# Tuning a nanobody against a Eubacteriales helix-turn-helix protein

The starting design was a 122-residue nanobody seated against the first helix of a helix-turn-helix protein from Eubacteriales. All structures and binding outcomes here were computed rather than measured.

Target sequence: MLGLKIKAYMDARGIKQTFLADKTNMGLTTINAILNGNRKIEANEYYDICKALDKPLDFFFQEEKQTHVR

Starting nanobody: QVQLAESGGGLVQAGGSLRLSCAASGRISRALAMGWFRQAPGKERDFVAGIDIIFDETYYADSVKGRFTITRDNYKNTLYLQMDSLKPEDTAVYYCKGIWLRESDGGAYDVWGQGTLVTVSS

Predicted complex (target, then binder):
Amino acid sequence: MLGLKIKAYMDARGIKQTFLADKTNMGLTTINAILNGNRKIEANEYYDICKALDKPLDFFFQEEKQTHVR
Amino acid sequence: QVQLAESGGGLVQAGGSLRLSCAASGRISRALAMGWFRQAPGKERDFVAGIDIIFDETYYADSVKGRFTITRDNYKNTLYLQMDSLKPEDTAVYYCKGIWLRESDGGAYDVWGQGTLVTVSS
């Protein structure tokens, strides 16, 4: 699920997977697999992705709080 | 697998308006994200506007901010792009994109429409 949140964030903002691959120095196929939920993201990979996106480490860990607030 | 079909493109004078539609064969309320992209001849496909469905947030490229509005109708399963104050630089084929979950394994897949041509004349 974490990779899917990152994918949705990127697609809604037009951030290309090639940009992320270049900034993290990870392979594009690895980036794609993480973001499509086809493999688990490792802690070092998550750290590098957040740095590339200029987001704090807790940014994608924040749950969808509006789902439980009515 | 969800399919997307764009419509509403055409020829319009600079300063004019167009509304693009993207009809989905599946429920857009179940998408992770949806958006519009455009490609001018000889150029790469560029982001125009997007909706993060998970957080219900919209985003725009700087070049269209204030002129274009992305909206959706979950009832009609249709994504819209209202384009106002059009410029010749907006001339491109406009593509709709969406991301859905595969039911088999919970992974994501991308869907693109076939595109609709928008030509803005001076």

Numbering is sequential along each chain, with no antibody scheme. The binder's Leu32, Ala33, Phe47, Tyr59 and Ile99 lay along the target from Leu4 to Gly14. Binder Asp110, Lys97 and Glu44 formed salt bridges with target Lys7, Asp11 and Lys16, respectively. CDR3 also reached target Asn36 and Asn38, while CDR2 met Glu64 in the target's tail.

Each step put one mutation into the baseline, the best design up to then, and was judged against it.

## CDR3 and CDR2 along the helical face

Following Ile99→Lys, the complex showed severely impaired predicted binding. The CDR3 isoleucine had rested against target Lys7 and Asp11, and the variant could not be placed reliably on the target. Lysine might have paired with Asp11, but it also brought positive charge next to Lys7 and removed a branched hydrophobic surface, which probably mattered more.

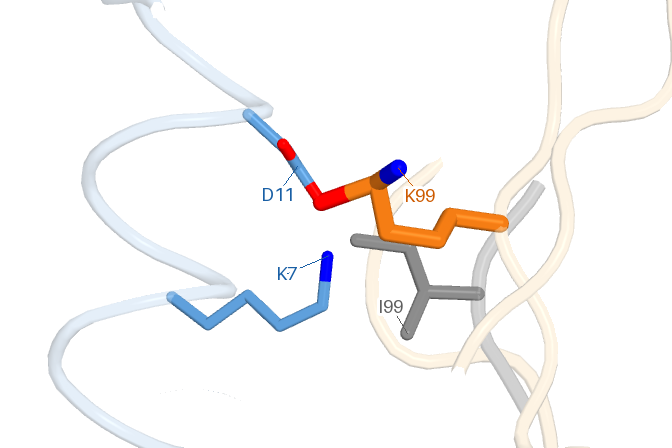
Ile99→Lys beside target Lys7 and Asp11, with the old side chain gray, the new one orange and target residues blue. Each close-up shows one of several predicted models, with close polar atoms joined by dashes; the text counts only contacts that most of the models share.

With Gly107→Arg introduced, predicted affinity held steady. The glycine had only grazed target Asn36 and Asn38, whereas arginine leaned on Asn38 and hydrogen-bonded to it. Binder Arg102 lost its own bond to Asn38, so one donor seemed simply to replace another.

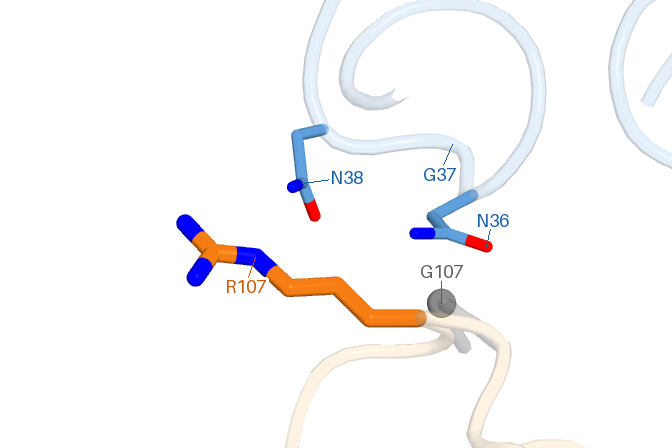
Gly107→Arg near target Asn36, Gly37 and Asn38.

Taken on its own, Asp52→Ser appeared to strongly disfavor binding in the prediction. This CDR2 aspartate had made only glancing contact with target Ala8, Tyr9 and Ala12, yet the serine variant had no dependable binding orientation. Such light contacts don't explain the loss; the carboxylate may have helped shape the loop or complemented nearby target Arg13.

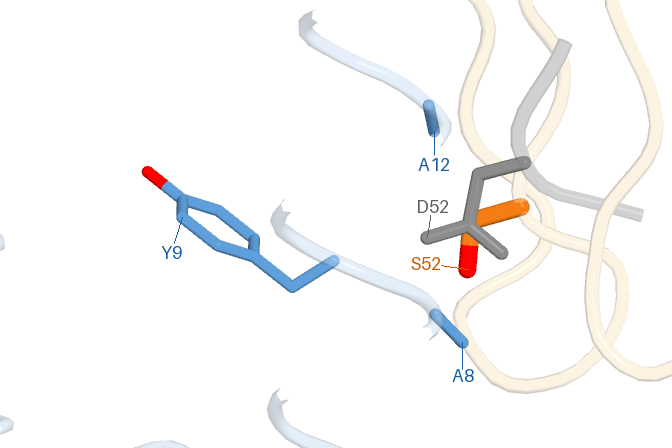
Asp52→Ser near target Ala8, Tyr9 and Ala12.

Following Ala108→Ser, modelled binding was essentially unchanged. The alanine had nestled against target Lys7 and Asn36, with a backbone-to-backbone hydrogen bond to Asn36. Serine kept that bond and added hydrogen bonds to both residues. A small hydroxyl fit, but perhaps earned no more than it cost to strip of water.

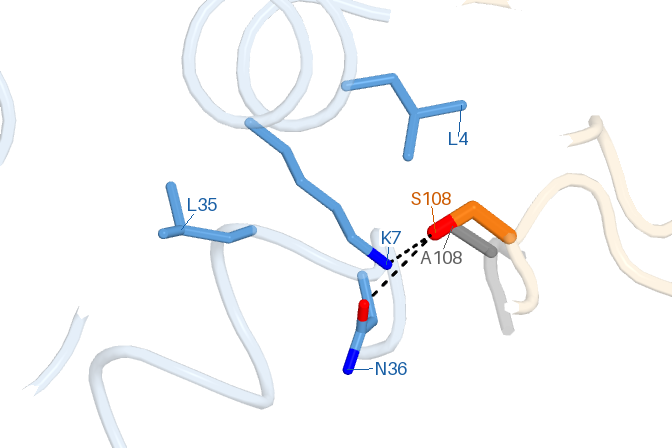
Ala108→Ser among target Leu4, Lys7, Leu35 and Asn36.

With Ala108→Glu introduced, predicted affinity fell sharply. Target Lys7 offered a potential charge partner, but the model no longer settled on a trustworthy complex. A long, charged side chain was probably too much for a spot where the two backbones met. The starting design remained the baseline.

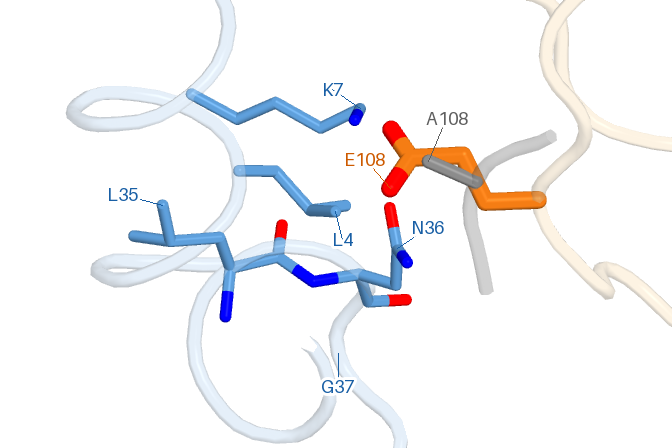
Ala108→Glu, laid onto the earlier design's pose, with target Leu4, Lys7, Leu35, Asn36 and Gly37.

## The CDR2 loop and the Lys7 salt bridge

By itself, Phe55→Ile appeared to favor binding in the model, and it joined the baseline. The phenylalanine had lain against target Glu64, while isoleucine merely brushed Arg13. Elsewhere, binder Ile54 gained contact with target Lys5, and binder Leu101 with target Leu4. Dropping the ring may have let the loops settle better, although those same contacts had appeared with Gly107→Arg without any benefit.

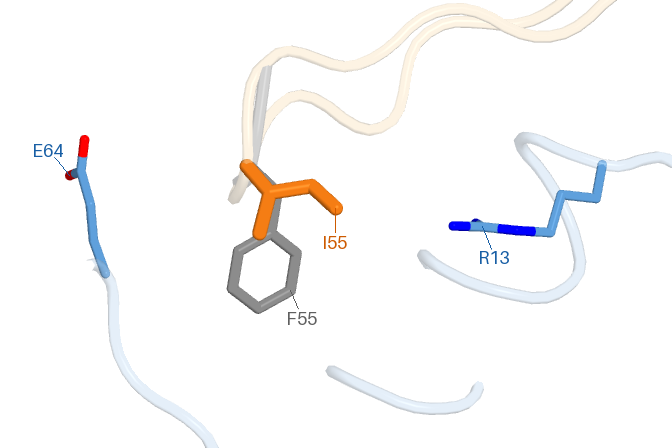
Phe55→Ile with target Arg13 and Glu64.

After Asp110→Glu, the complex showed greatly impaired predicted binding. Both acids formed the salt bridge to target Lys7, and both sat close to the like charge of target Asp11. Glutamate even added some packing against Lys7, so the contacts don't account for the drop. Possibly the extra methylene strained a closely spaced cluster of charges.

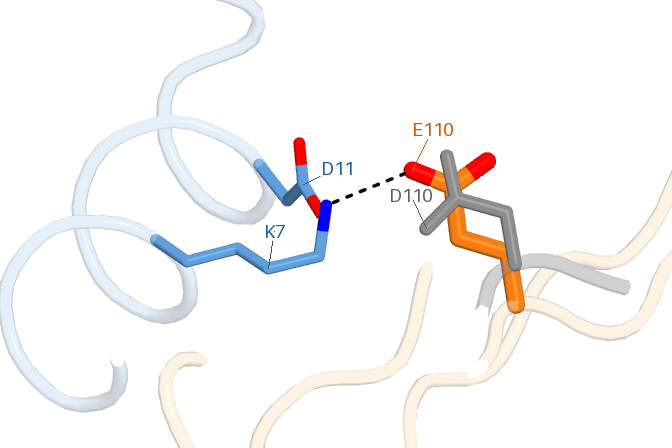
Asp110→Glu beside target Lys7 and Asp11.

With Ile54→Leu in place, computed affinity stayed level. Both isomers touched target Lys5 and Ala8, suggesting that this patch accepted a medium aliphatic side chain with either branching pattern. Isoleucine stayed.

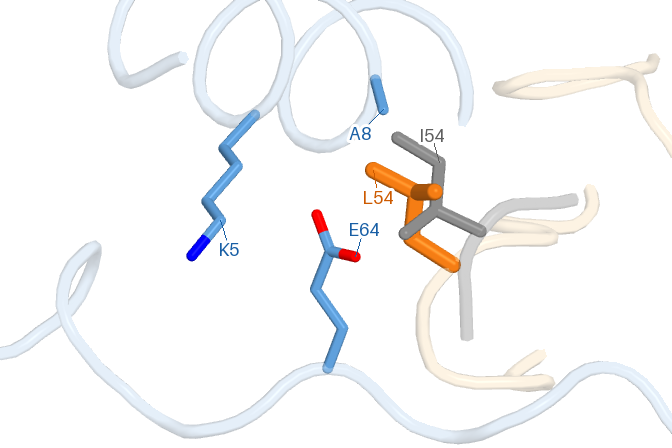
Ile54→Leu near target Lys5, Ala8 and Glu64.

On its own, Tyr59→Trp appeared binding-neutral in the prediction. The tyrosine had covered target Ala12 and Arg13 and hydrogen-bonded to Arg13, whereas tryptophan retained only the packing on Arg13. Aromatic rings pair well with arginine, and the larger ring may have made up for the missing contacts. Tyrosine was kept.

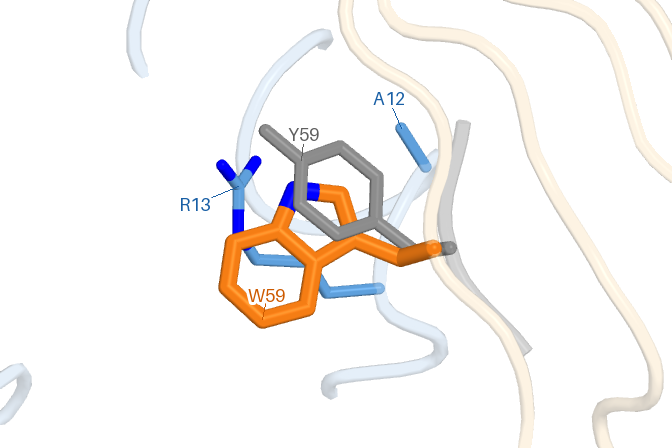
Tyr59→Trp beside target Ala12 and Arg13.

Following Asp56→Gln, the complex showed improved predicted binding, and this mutation joined Phe55→Ile in the baseline. The aspartate had had no consistent partner, while glutamine reached Lys65 in the target's tail. A longer, neutral side chain plausibly suited a stretch that also carried the acidic Glu64. The gain came even though binder Tyr59 lost its hydrogen bond to Arg13, Leu101 its contact with Leu4, and Ala108 its packing against Asn36.

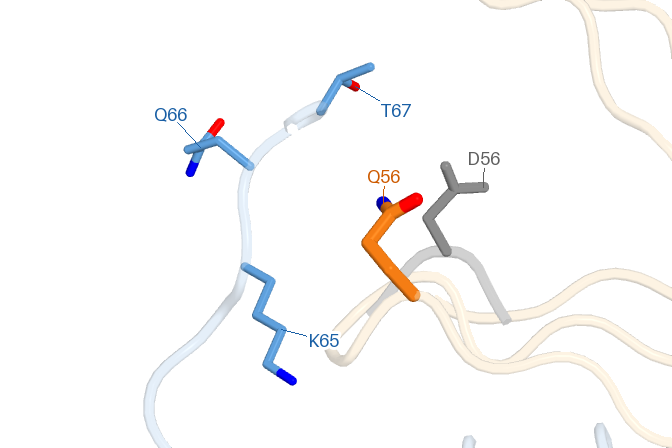
Asp56→Gln near target Lys65, Gln66 and Thr67.

## Around target Leu4

With Leu32→His introduced, predicted affinity fell steeply. Both CDR1 side chains touched target Leu4, and the variant even restored the Leu101 and Ala108 contacts just lost. The likely problem was chemical: a flat, polar imidazole is a poorer partner for leucine than another leucine is.

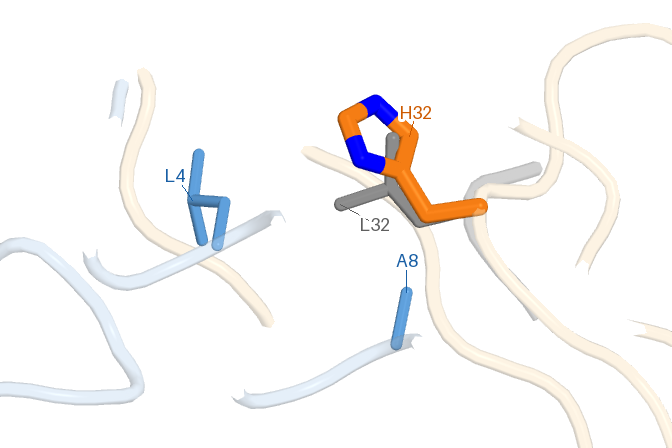
Leu32→His beside target Leu4 and Ala8.

Taken alone, Gly106→Tyr looked neutral for modelled binding and was not kept. Glycine and tyrosine both barely reached target Leu4. This CDR3 position apparently had room for a ring but gave it little to rest on.

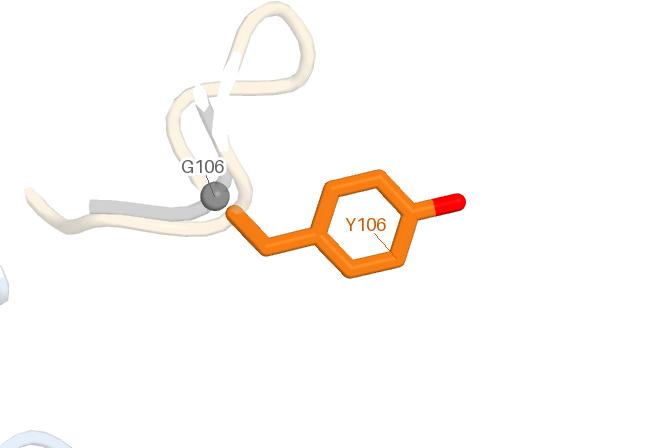
Gly106→Tyr, with no target residue close enough to be drawn.

Following Ala108→Asp, predicted binding was impaired. The aspartate kept the backbone bond to target Asn36, added contact with Leu4 and Asn36, and formed a salt bridge with Lys7. Burying a carboxylate near binder Asp110, which already paired with that lysine, may have cost more than the bridge returned. That reading also fit the earlier results, with neutral serine tolerated and glutamate disfavored.

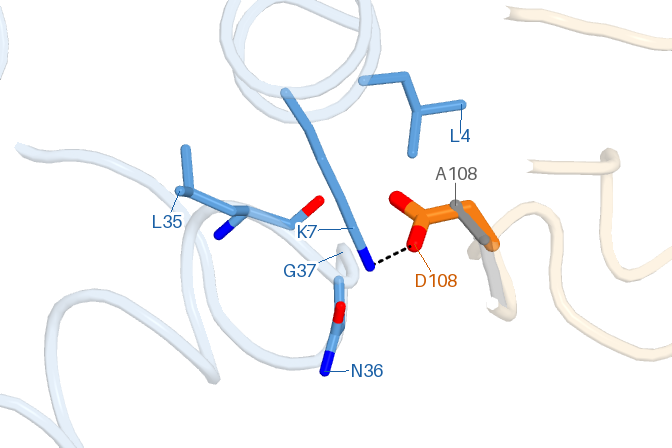
Ala108→Asp among target Leu4, Lys7, Leu35, Asn36 and Gly37.

## CDR2 between Arg13 and the target's tail

With Ile53→Arg introduced, computed affinity dropped a long way. The isoleucine had made no lasting target contact, while arginine formed a salt bridge with target Glu64. Binder Asp52 shifted from target Ala8 to Ala12 and Arg13, and binder Ile55 met target Phe59. Meanwhile, binder Leu32 lost target Leu4 and binder Ile54 lost Ala8. The new charge pairs seemed to come at the expense of hydrophobic seating on the helix.

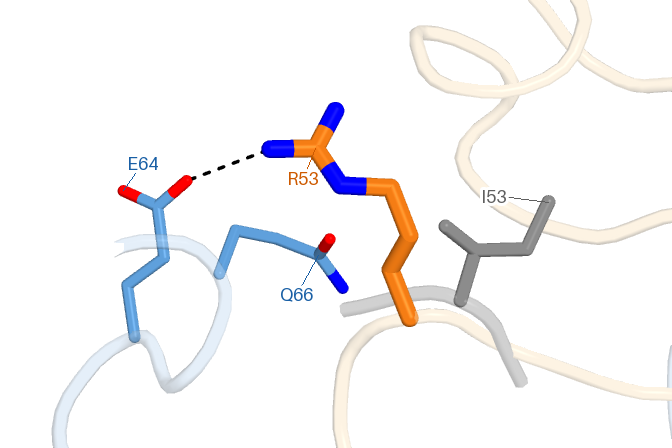
Ile53→Arg near target Glu64 and Gln66.

By itself, Tyr59→Arg appeared to strongly disfavor predicted binding. It gave up the contact with target Ala12 and put a positive charge beside target Arg13. Binder Asp52 and Glu57 formed salt bridges to Arg13, while binder Arg102 lost its bond to Asn38. Since tryptophan had also given up Ala12 without penalty, charge repulsion or loss of the aromatic ring was the likelier cause.

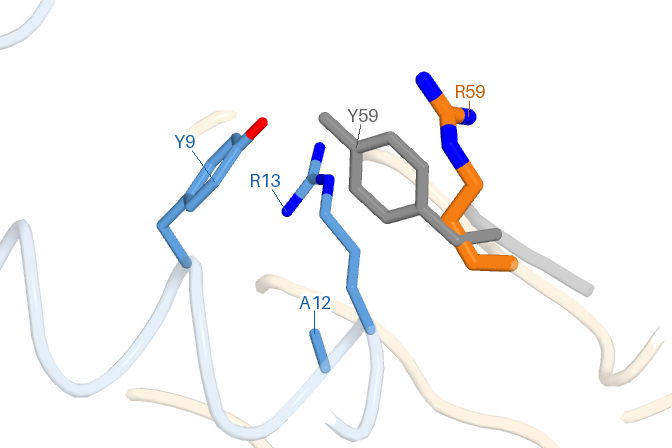
Tyr59→Arg with target Tyr9, Ala12 and Arg13.

Following Ile54→Phe, the complex showed weaker modelled binding. The ring kept isoleucine's contacts with target Lys5, Ala8 and Glu64, but the backbone hydrogen bond to Lys65, present in this baseline, disappeared. Given that leucine had been tolerated, the bulkier ring may have pushed the two backbones apart.

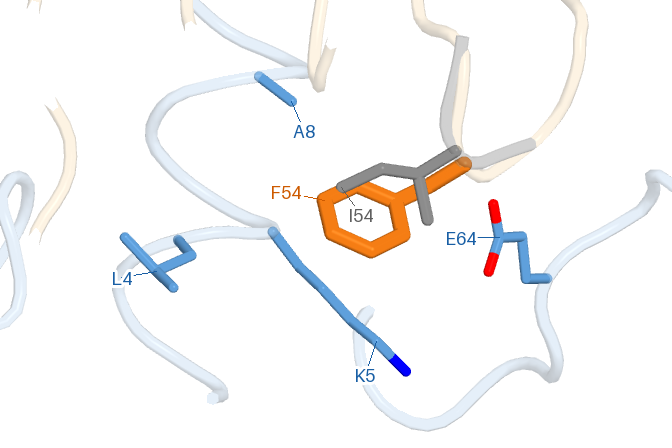
Ile54→Phe among target Leu4, Lys5, Ala8 and Glu64.

## The resulting design

The best design overall was Phe55→Ile + Asp56→Gln, with a confidently modelled interface and far better predicted binding than the start. It retained the contacts along the helix and engaged the target's tail through binder Ile54, Gln56 and a salt bridge from Arg30 to target Glu64.

Final nanobody: QVQLAESGGGLVQAGGSLRLSCAASGRISRALAMGWFRQAPGKERDFVAGIDIIIQETYYADSVKGRFTITRDNYKNTLYLQMDSLKPEDTAVYYCKGIWLRESDGGAYDVWGQGTLVTVSS

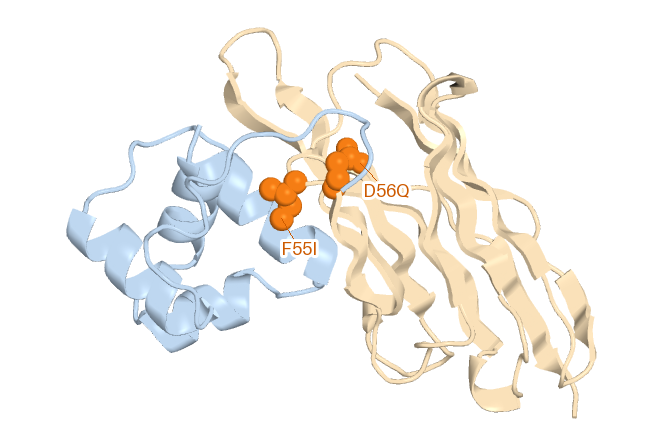
The whole final complex, with the target pale blue, the binder pale orange and side chains that differ from the start as orange spheres.

## What this target wants

The predictions favored hydrophobic cover along the first helix: binder Leu32 on target Leu4, Ile99 on Lys7 and Asp11, isoleucine or leucine at 54 on Lys5 and Ala8, and an aromatic at 59 on Arg13. They preferred aspartate at 52 and 110, and a small, uncharged residue at 108, where the backbone bonded to target Asn36. Near the tail they favored Ile55 and Gln56, while 106 and 107 tolerated bulk without benefit. Binder Phe47 and the Glu44 and Lys97 salt bridges persisted but were never tested.

The changes to avoid, going by the predictions, were positive charge at 53, 59 or 99, acids at 108, histidine at 32, phenylalanine at 54, serine at 52 and a longer acid at 110. An extra salt bridge was never enough to improve predicted binding in the variants that gained one and lost out elsewhere.